Designing a nanobody against a cyanobacterial MpsC domain

A glutamate on one of the target's helices lies beneath a cluster of aromatic side chains from the starting nanobody, an unusual setting for a charged residue. The target is a Na+-translocating membrane potential-generating system MpsC domain-containing protein from Cyanophyceae, and the sequence may represent just one domain of it. All structures here are computed, and every verdict on binding comes from a prediction of the interface, not from a measurement.

Target sequence: MSYPTIGQLEREIAQRISALYYEQLGQRPSQVVCHFFDTELVISLEKSASPVEVTLISGGYENLAEQVRLFLDKIIKPQMQNLIEEIIGKPILDLMTNTNLATGRTGIIVVLRQLPEVRNPESIPKANWKNLTE

Starting nanobody: DVQLQESGGGLVQAGGSLRLSCAASGSILSFDSMGWWRQAPGKEREFVARITKEGFITLADSVKGRFTISIDSAENTLALQMNRLKPEDTAVYYCFAFRDGTYWGQGTQVTVSS

A model of the two together, with the target as the first chain:
């Protein structure tokens, strides 16, 4: 009955991701932006590097910081999948993450089988609603 | 500092109903969202239902039309009404709540016999 708008879902996902990063890495990203495009969710994070990674980079140990990030992204991935599934109420097909430690940015692409249930589905960019009548 | 306690699980025949409750140690209205996940033996955990403090409800497709989620602010509990239960609903059901982090209950067993 009371379905959210797509924008309400986007804001909630961003809030939950910020909390997840604080819980796991001890610091929130300075910005989390989420947008749905058709059946994909694109998420970008600013200043997502942990204090330890920043310290390693400042000390000239960039290769070690990159290895740390690889394992941190592996640890965070299943938790991020769970929170997104919880919010949209549907399983996701795939979640892909990459972090550029030099700029502190993380990009995430989430692949969905179907659009989330919202009261404004026509506001989802690039969604092909003609196929919904199948 | 947040504690969640589930109750209401048990054994029921297919087609039957159960009502799960989740009691919180603090005010239930302080959470941004609350809900239920479940895990059957040998399977990954599965989202069931969620309600936000604004009243937005999300149900997994597998339970739509059969399960209802609600908050009883007077009793400070979250409830999951489960109707027309099927053997595939057999699982441990976990209550969760989100406020600056996620809190989990201990789980309650639901067993649906055919």
């Amino acid at each position: 009955m009371s379905y959210p708008t797509i924008g309400q879902l986007e804001r909630e996902i961003a809030q939950r991701i910020s909390a997840l990063y604080y819980e796991q890495l001890g610091q929130r990203p300075s910005q989390v932006v989420c947008h749905f495009f058709d059946t994909e969710l694109v998420i970008s994070l600013e200043k997502s590097a942990s204090p330890v990674e920043v310290t390693l980079i400042s000390g000239g140990y960039e290769n070690l910081a990159e290895q740390v990030r690889l394992f941190l992204d592996k640890i965070i991935k299943p938790q991020m999948q769970n929170l997104i599934e919880e919010i949209i109420g549907k399983p996701i097909l795939d979640l892909m993450t990459n972090t550029n430690l030099a700029t502190g940015r993380t990009g995430i692409i989430v692949v969905l089988r179907q659009l989330p249930e919202v009261r404004n589905p026509e506001s989802i960019p690039k969604a092909n609603w003609k196929n919904l009548t199948e | 500092d947040v504690q969640l306690q589930e109750s209401g699980g048990g054994l029921v025949q297919a087609g039957g109903s159960l009502r799960l409750s989740c009691a919180a140690s603090g005010s239930i209205l302080s959470f941004d969202s609350m809900g239920w996940w479940r895990q059957a033996p040998g399977k990954e955990r599965e989202f069931v239902a969620r309600i936000t403090k604004e009243g937005f409800i999300t149900l997994a497709d597998s339970v739509k039309g059969r399960f209802t989620i609600s908050i009883d602010s007077a009793e400070n509990t979250l409830a999951l009404q489960m109707n027309r239960l099927k053997p595939e609903d057999t699982a441990v059901y976990y209550c969760f709540a989100f406020r600056d982090g996620t809190y989990w209950g201990q789980g309650t067993q639901v067993t649906v016999s055919s």

Numbering runs sequentially along each chain, without an antibody scheme. The glutamate is target E86, and the binder's W37, F47 and F96 lie against it. Nearby, binder R50 forms a salt bridge with target E12. Each candidate edits the best design so far and is compared with it.

1. The edit F98Q replaces a CDR3 phenylalanine that rests on target R16 and A19. It is expected to hurt, and the starting design stays. The candidate has no reliable pose, so its contacts are unknown. A polar amide may be a poor substitute for a ring covering alanine and the aliphatic stem of arginine.

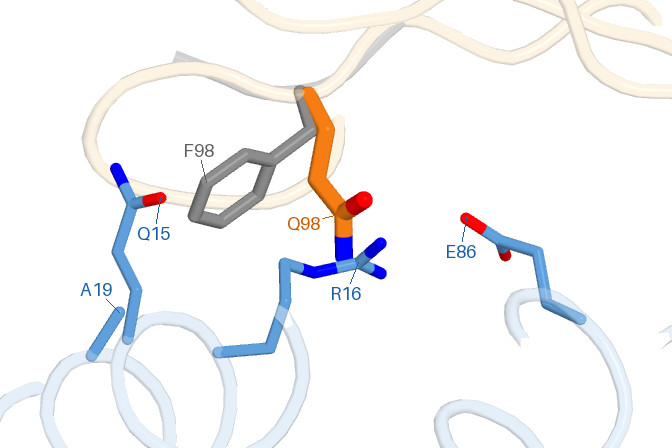
F98Q overlaid on the earlier pose near target Q15, R16, A19 and E86, with the old side chain gray, the new one orange and target residues blue. These views use one predicted model apiece and draw its polar contacts as dashes; the text goes by what most predictions agree on, which may be fewer bonds.

2. S33E lengthens a CDR1 serine that only grazes target E12, R16 and E86. The edit is predicted to diminish binding and is dropped. No convincing pose emerges. Although glutamate could pair with the arginine, it would also crowd its negative charge between the target's glutamates, a plausible cause of the loss.

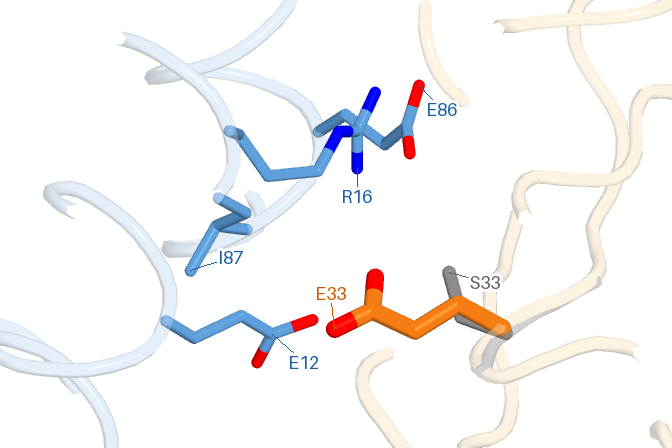
S33E overlaid on the earlier pose, with target E12, R16, E86 and I87.

3. F56V and T58E come together in CDR2. Binder F56 lies against target S2, Y3, P4 and Q8, while binder T58 brushes the target from E86 to G89. The pair is expected to hurt and is not kept. With no dependable pose, either the lost ring or the added charge could be responsible.

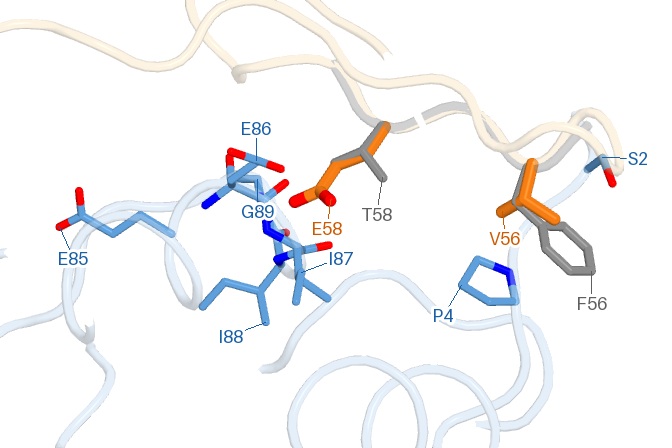
F56V and T58E overlaid on the earlier pose, with target S2, P4 and E85 to G89.

4. F31L alters a CDR1 residue that makes no consistent contact with the target. The prediction is a boost in binding, and this candidate becomes the best design so far. Leucine makes no lasting contact either, so the contacts do not explain the gain.

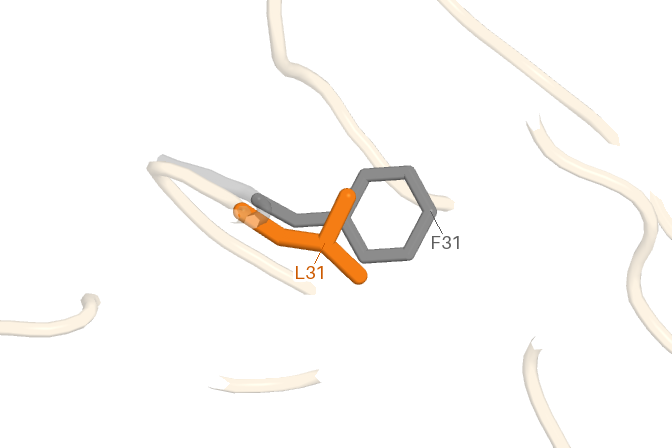
F31L, with no target residue close enough to be drawn.

5. F98G removes the CDR3 ring that lies on target R16 and A19. This is expected to hurt, so phenylalanine stays. The complex cannot be placed with confidence, which suggests that the loop, as it stands, depends on that packing.

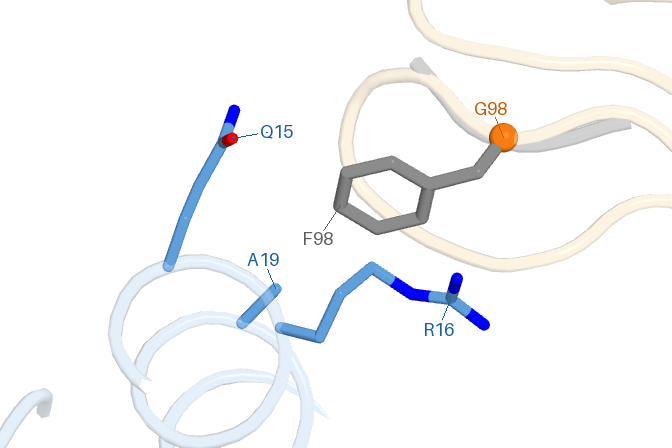
F98G overlaid on the earlier pose, with target Q15, R16 and A19.

6. The candidate combines I57L in CDR2, where isoleucine sits against target M1, with D100G in CDR3, where aspartate just reaches target A19. Together they are predicted to boost binding, and both are carried forward. The new residues keep the same partners, while binder D32 loses its hydrogen bond to target Q15. Glycine may give CDR3 useful freedom, but neither edit can be credited separately.

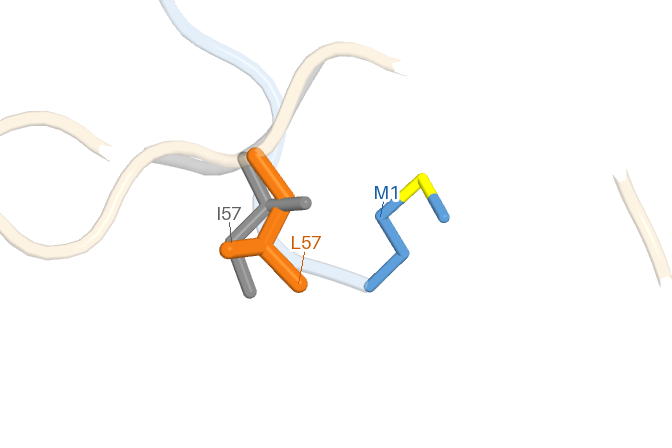
I57L beside target M1.

7. F98G returns, now in a binder carrying L57 and G100, with the ring still lying on target R16 and A19. This time the edit is expected to help, and it is kept. The pose shifts, leaving glycine in faint contact with target R16 and E86. Binder S33 gains hydrogen bonds to both, and binder D32 settles against the arginine. In exchange, binder W37 leaves target N82, and binder F47 and R50 lose packing and a backbone hydrogen bond, respectively, at target E86. Removing the ring seems to permit a new fit, but only in the background that candidate 6 supplies.

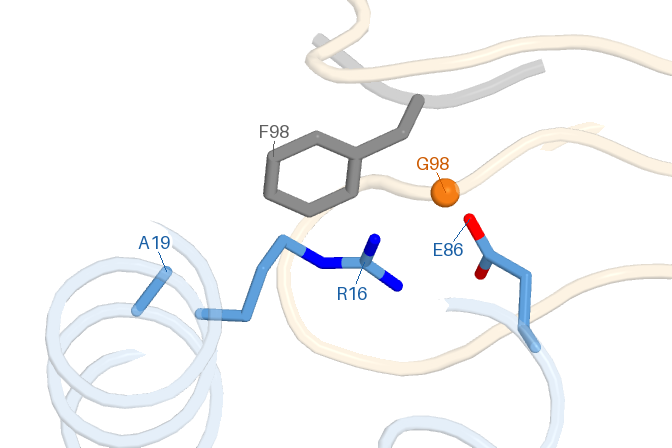
F98G with target R16, A19 and E86.

8. L57Y enlarges a CDR2 leucine that now only skims target S2. Binding is predicted to diminish, so leucine remains. Tyrosine lies against target M1, and the binder gains hydrogen bonds to the backbone of target I87 and to target R16. However, binder R50 loses its salt bridge with target E86, and binder T102 no longer packs there. The larger ring may pull the binder away from that glutamate.

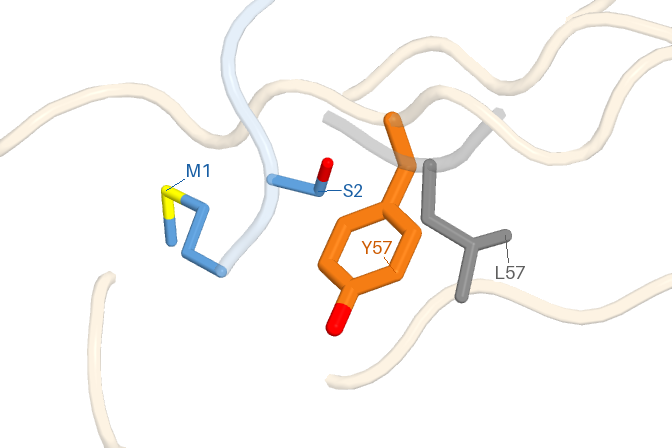
L57Y with target M1 and S2.

9. D32E lengthens the CDR1 aspartate resting on target R16, and G101V adds a side chain to a CDR3 glycine whose backbone hydrogen-bonds to target R16 and E23. This pair is expected to hurt and is set aside. Valine keeps the bond to target E23 and packs on it and on Q24, but loses the bond to R16, which binder E32 scarcely reaches. Salt bridges from binder E44 to target R113 and binder R50 to target E86 also go, while binder D61 gains one with target K90. A looser hold on target R16 and E86 may explain the result, though the blame cannot be divided between the edits.

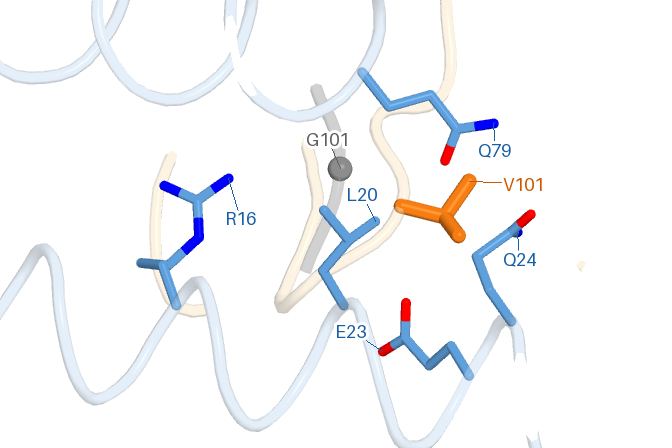
G101V with target R16, L20, E23, Q24 and Q79.

10. F56L shrinks a CDR2 ring now in marginal contact with target Q8, and G98L adds bulk in CDR3 close to target R16 and E86. The combination is predicted to diminish binding sharply and is discarded. No credible pose results. Leucine at binder position 98 could obstruct the shifted fit, but the loss of the F56 ring may also matter.

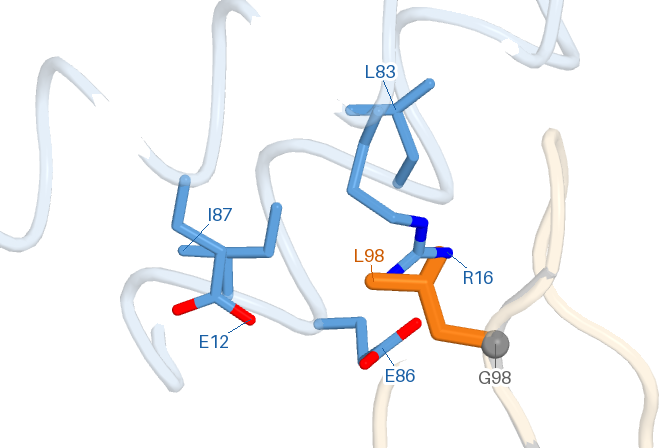
G98L overlaid on the earlier pose, with target E12, R16, L83, E86 and I87.

11. F96E exchanges the ring at the base of CDR3, which lies against target E86. It is expected to hurt badly, and phenylalanine is retained. The pose becomes uncertain. The edit probably both removes packing and forces like charges together.

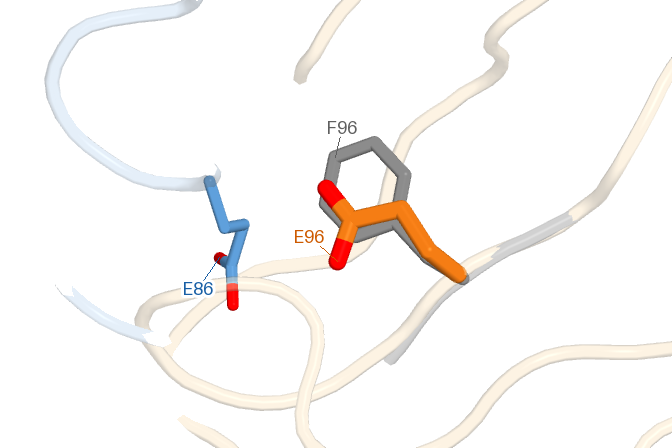
F96E overlaid on the earlier pose beside target E86.

12. T102V swaps a hydroxyl for a methyl group in CDR3, where threonine hydrogen-bonds to target R16 and E86 and packs on the latter. Predicted binding is essentially unchanged, and threonine stays. Valine instead rests on target N82 and L83, and binder F56 gains packing on target Q8. Nonpolar contact apparently makes up for the lost hydrogen bonds.

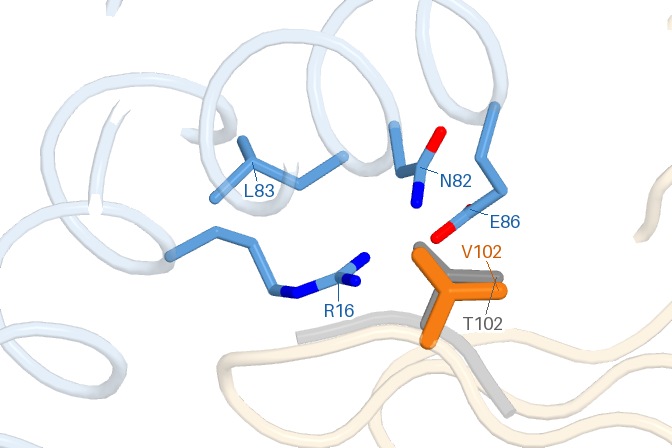
T102V with target R16, N82, L83 and E86.

13. T58E now appears alone, at a CDR2 position that has no regular target contact in the current pose. The candidate is predicted to diminish binding greatly and is not kept. No trustworthy pose is available to explain this. A longer, charged side chain may be hard to accommodate near the target's N-terminus and I87, and it may have contributed to the result of candidate 3.

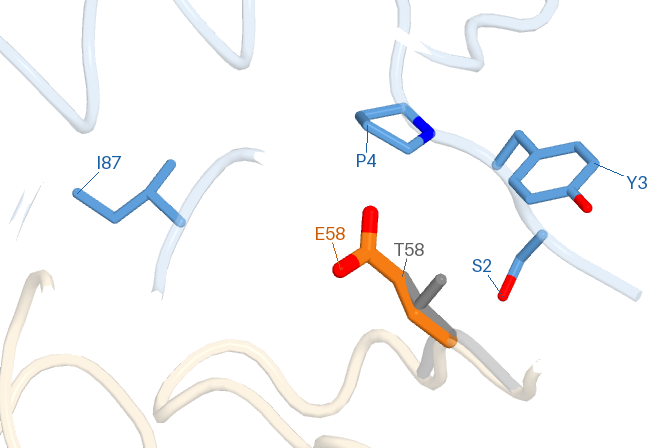
T58E overlaid on the earlier pose, with target S2, Y3, P4 and I87.

14. D32N neutralizes the CDR1 aspartate lying against target R16, while F56R puts a positive charge in place of the CDR2 ring that grazes target Q8. Together they are expected to hurt severely, and both are dropped. The binder finds no settled position. Losing a negative charge beside arginine could be costly, as could losing the ring, but neither is tested alone.

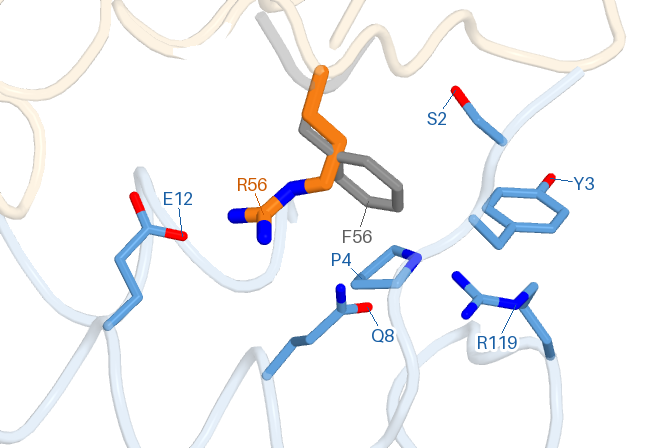
F56R overlaid on the earlier pose, with target S2, Y3, P4, Q8, E12 and R119.

15. L29S changes a CDR1 leucine without steady target contact, and R99K changes a CDR3 arginine that forms a salt bridge with target E23. The pair is predicted to boost binding and joins the best design so far. Serine also makes no steady contact, and lysine only brushes target R16 and E23. The contacts offer no explanation, though the gain suggests that this salt bridge is dispensable.

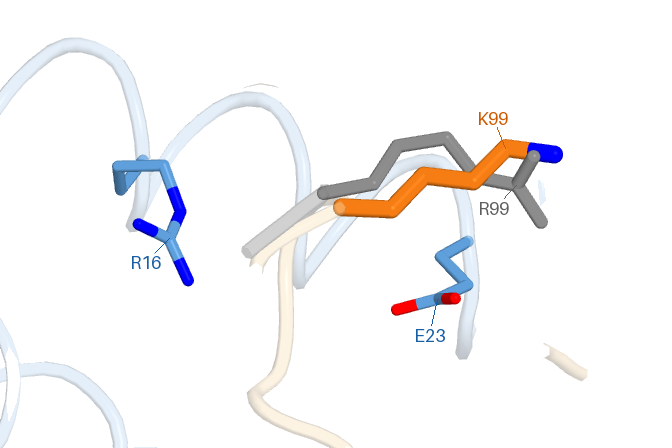
R99K with target R16 and E23.

16. Y103R replaces the CDR3 tyrosine that hydrogen-bonds to target E23. The edit is expected to hurt, so tyrosine is kept. Arginine forms a salt bridge with the same glutamate, and binder W37 gains packing on target E85. These contacts do not account for the loss, but an exposed ion pair may be worth less than a rigid ring that supports the loop.

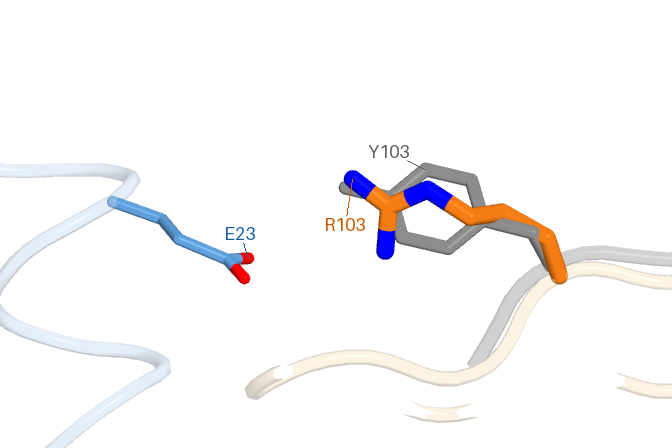
Y103R beside target E23.

17. L59I alters a CDR2 leucine at the fringe of target M1, and G100N alters a CDR3 glycine whose backbone hydrogen-bonds to target R16. A large drop in binding is predicted, and neither edit is kept. Isoleucine grazes target Y3 and E117, while asparagine packs on and hydrogen-bonds to target E23. Other contacts appear, including a backbone bond from binder K99 to target R16, but binder S33, D61 and G101 lose hydrogen bonds to target R16, Y3 and E23, respectively. The pair seems to disturb the existing polar network, with neither edit isolated as the cause.

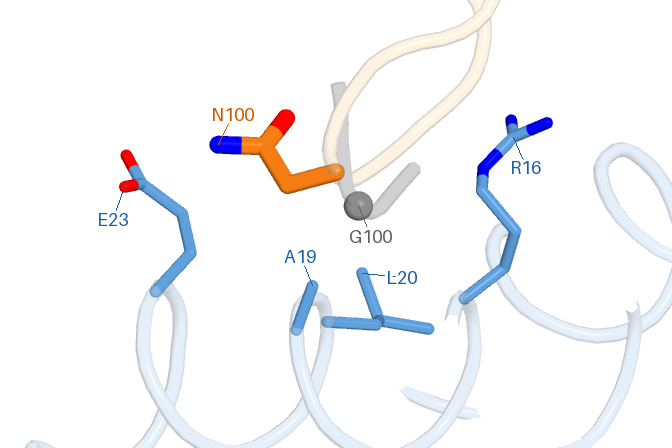
G100N with target R16, A19, L20 and E23.

The best design overall is candidate 15, which carries L29S, F31L, I57L, F98G, R99K and D100G. It is predicted to bind far better than the starting nanobody, although the modelled interface is only moderately confident.

Final nanobody: DVQLQESGGGLVQAGGSLRLSCAASGSISSLDSMGWWRQAPGKEREFVARITKEGFLTLADSVKGRFTISIDSAENTLALQMNRLKPEDTAVYYCFAGKGGTYWGQGTQVTVSS

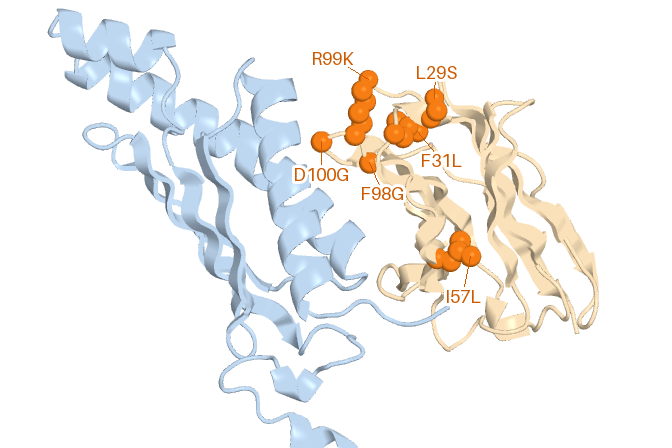
The final complex, with the target pale blue, the binder pale orange and side chains that differ from the start as orange spheres.

The predictions favor a binder that engages target R16 and E86 together. Small polar side chains at binder S33 and T102 hydrogen-bond to both, although valine does about as well at 102. An aromatic F96 covers the target glutamate, and binder R50 supplies a positive charge for it and for target E12. CDR3 fares best with glycines at 98, 100 and 101, the last two offering their backbone to target R16, and with tyrosine at 103 facing target E23. Glycine at 98 is favored only once I57L and D100G are present.

Around this core, the modelled framework pairs binder E44 with target R113 and binder R45 with target E85, and lays W37 and F47 against target G89. Binder L57 rests on target M1. The predictions argue against glutamate at binder positions 33, 58 and 96, tyrosine at 57 and arginine at 103. They also favor leaving D32, F56 and the CDR3 glycines alone, though that evidence comes from paired edits.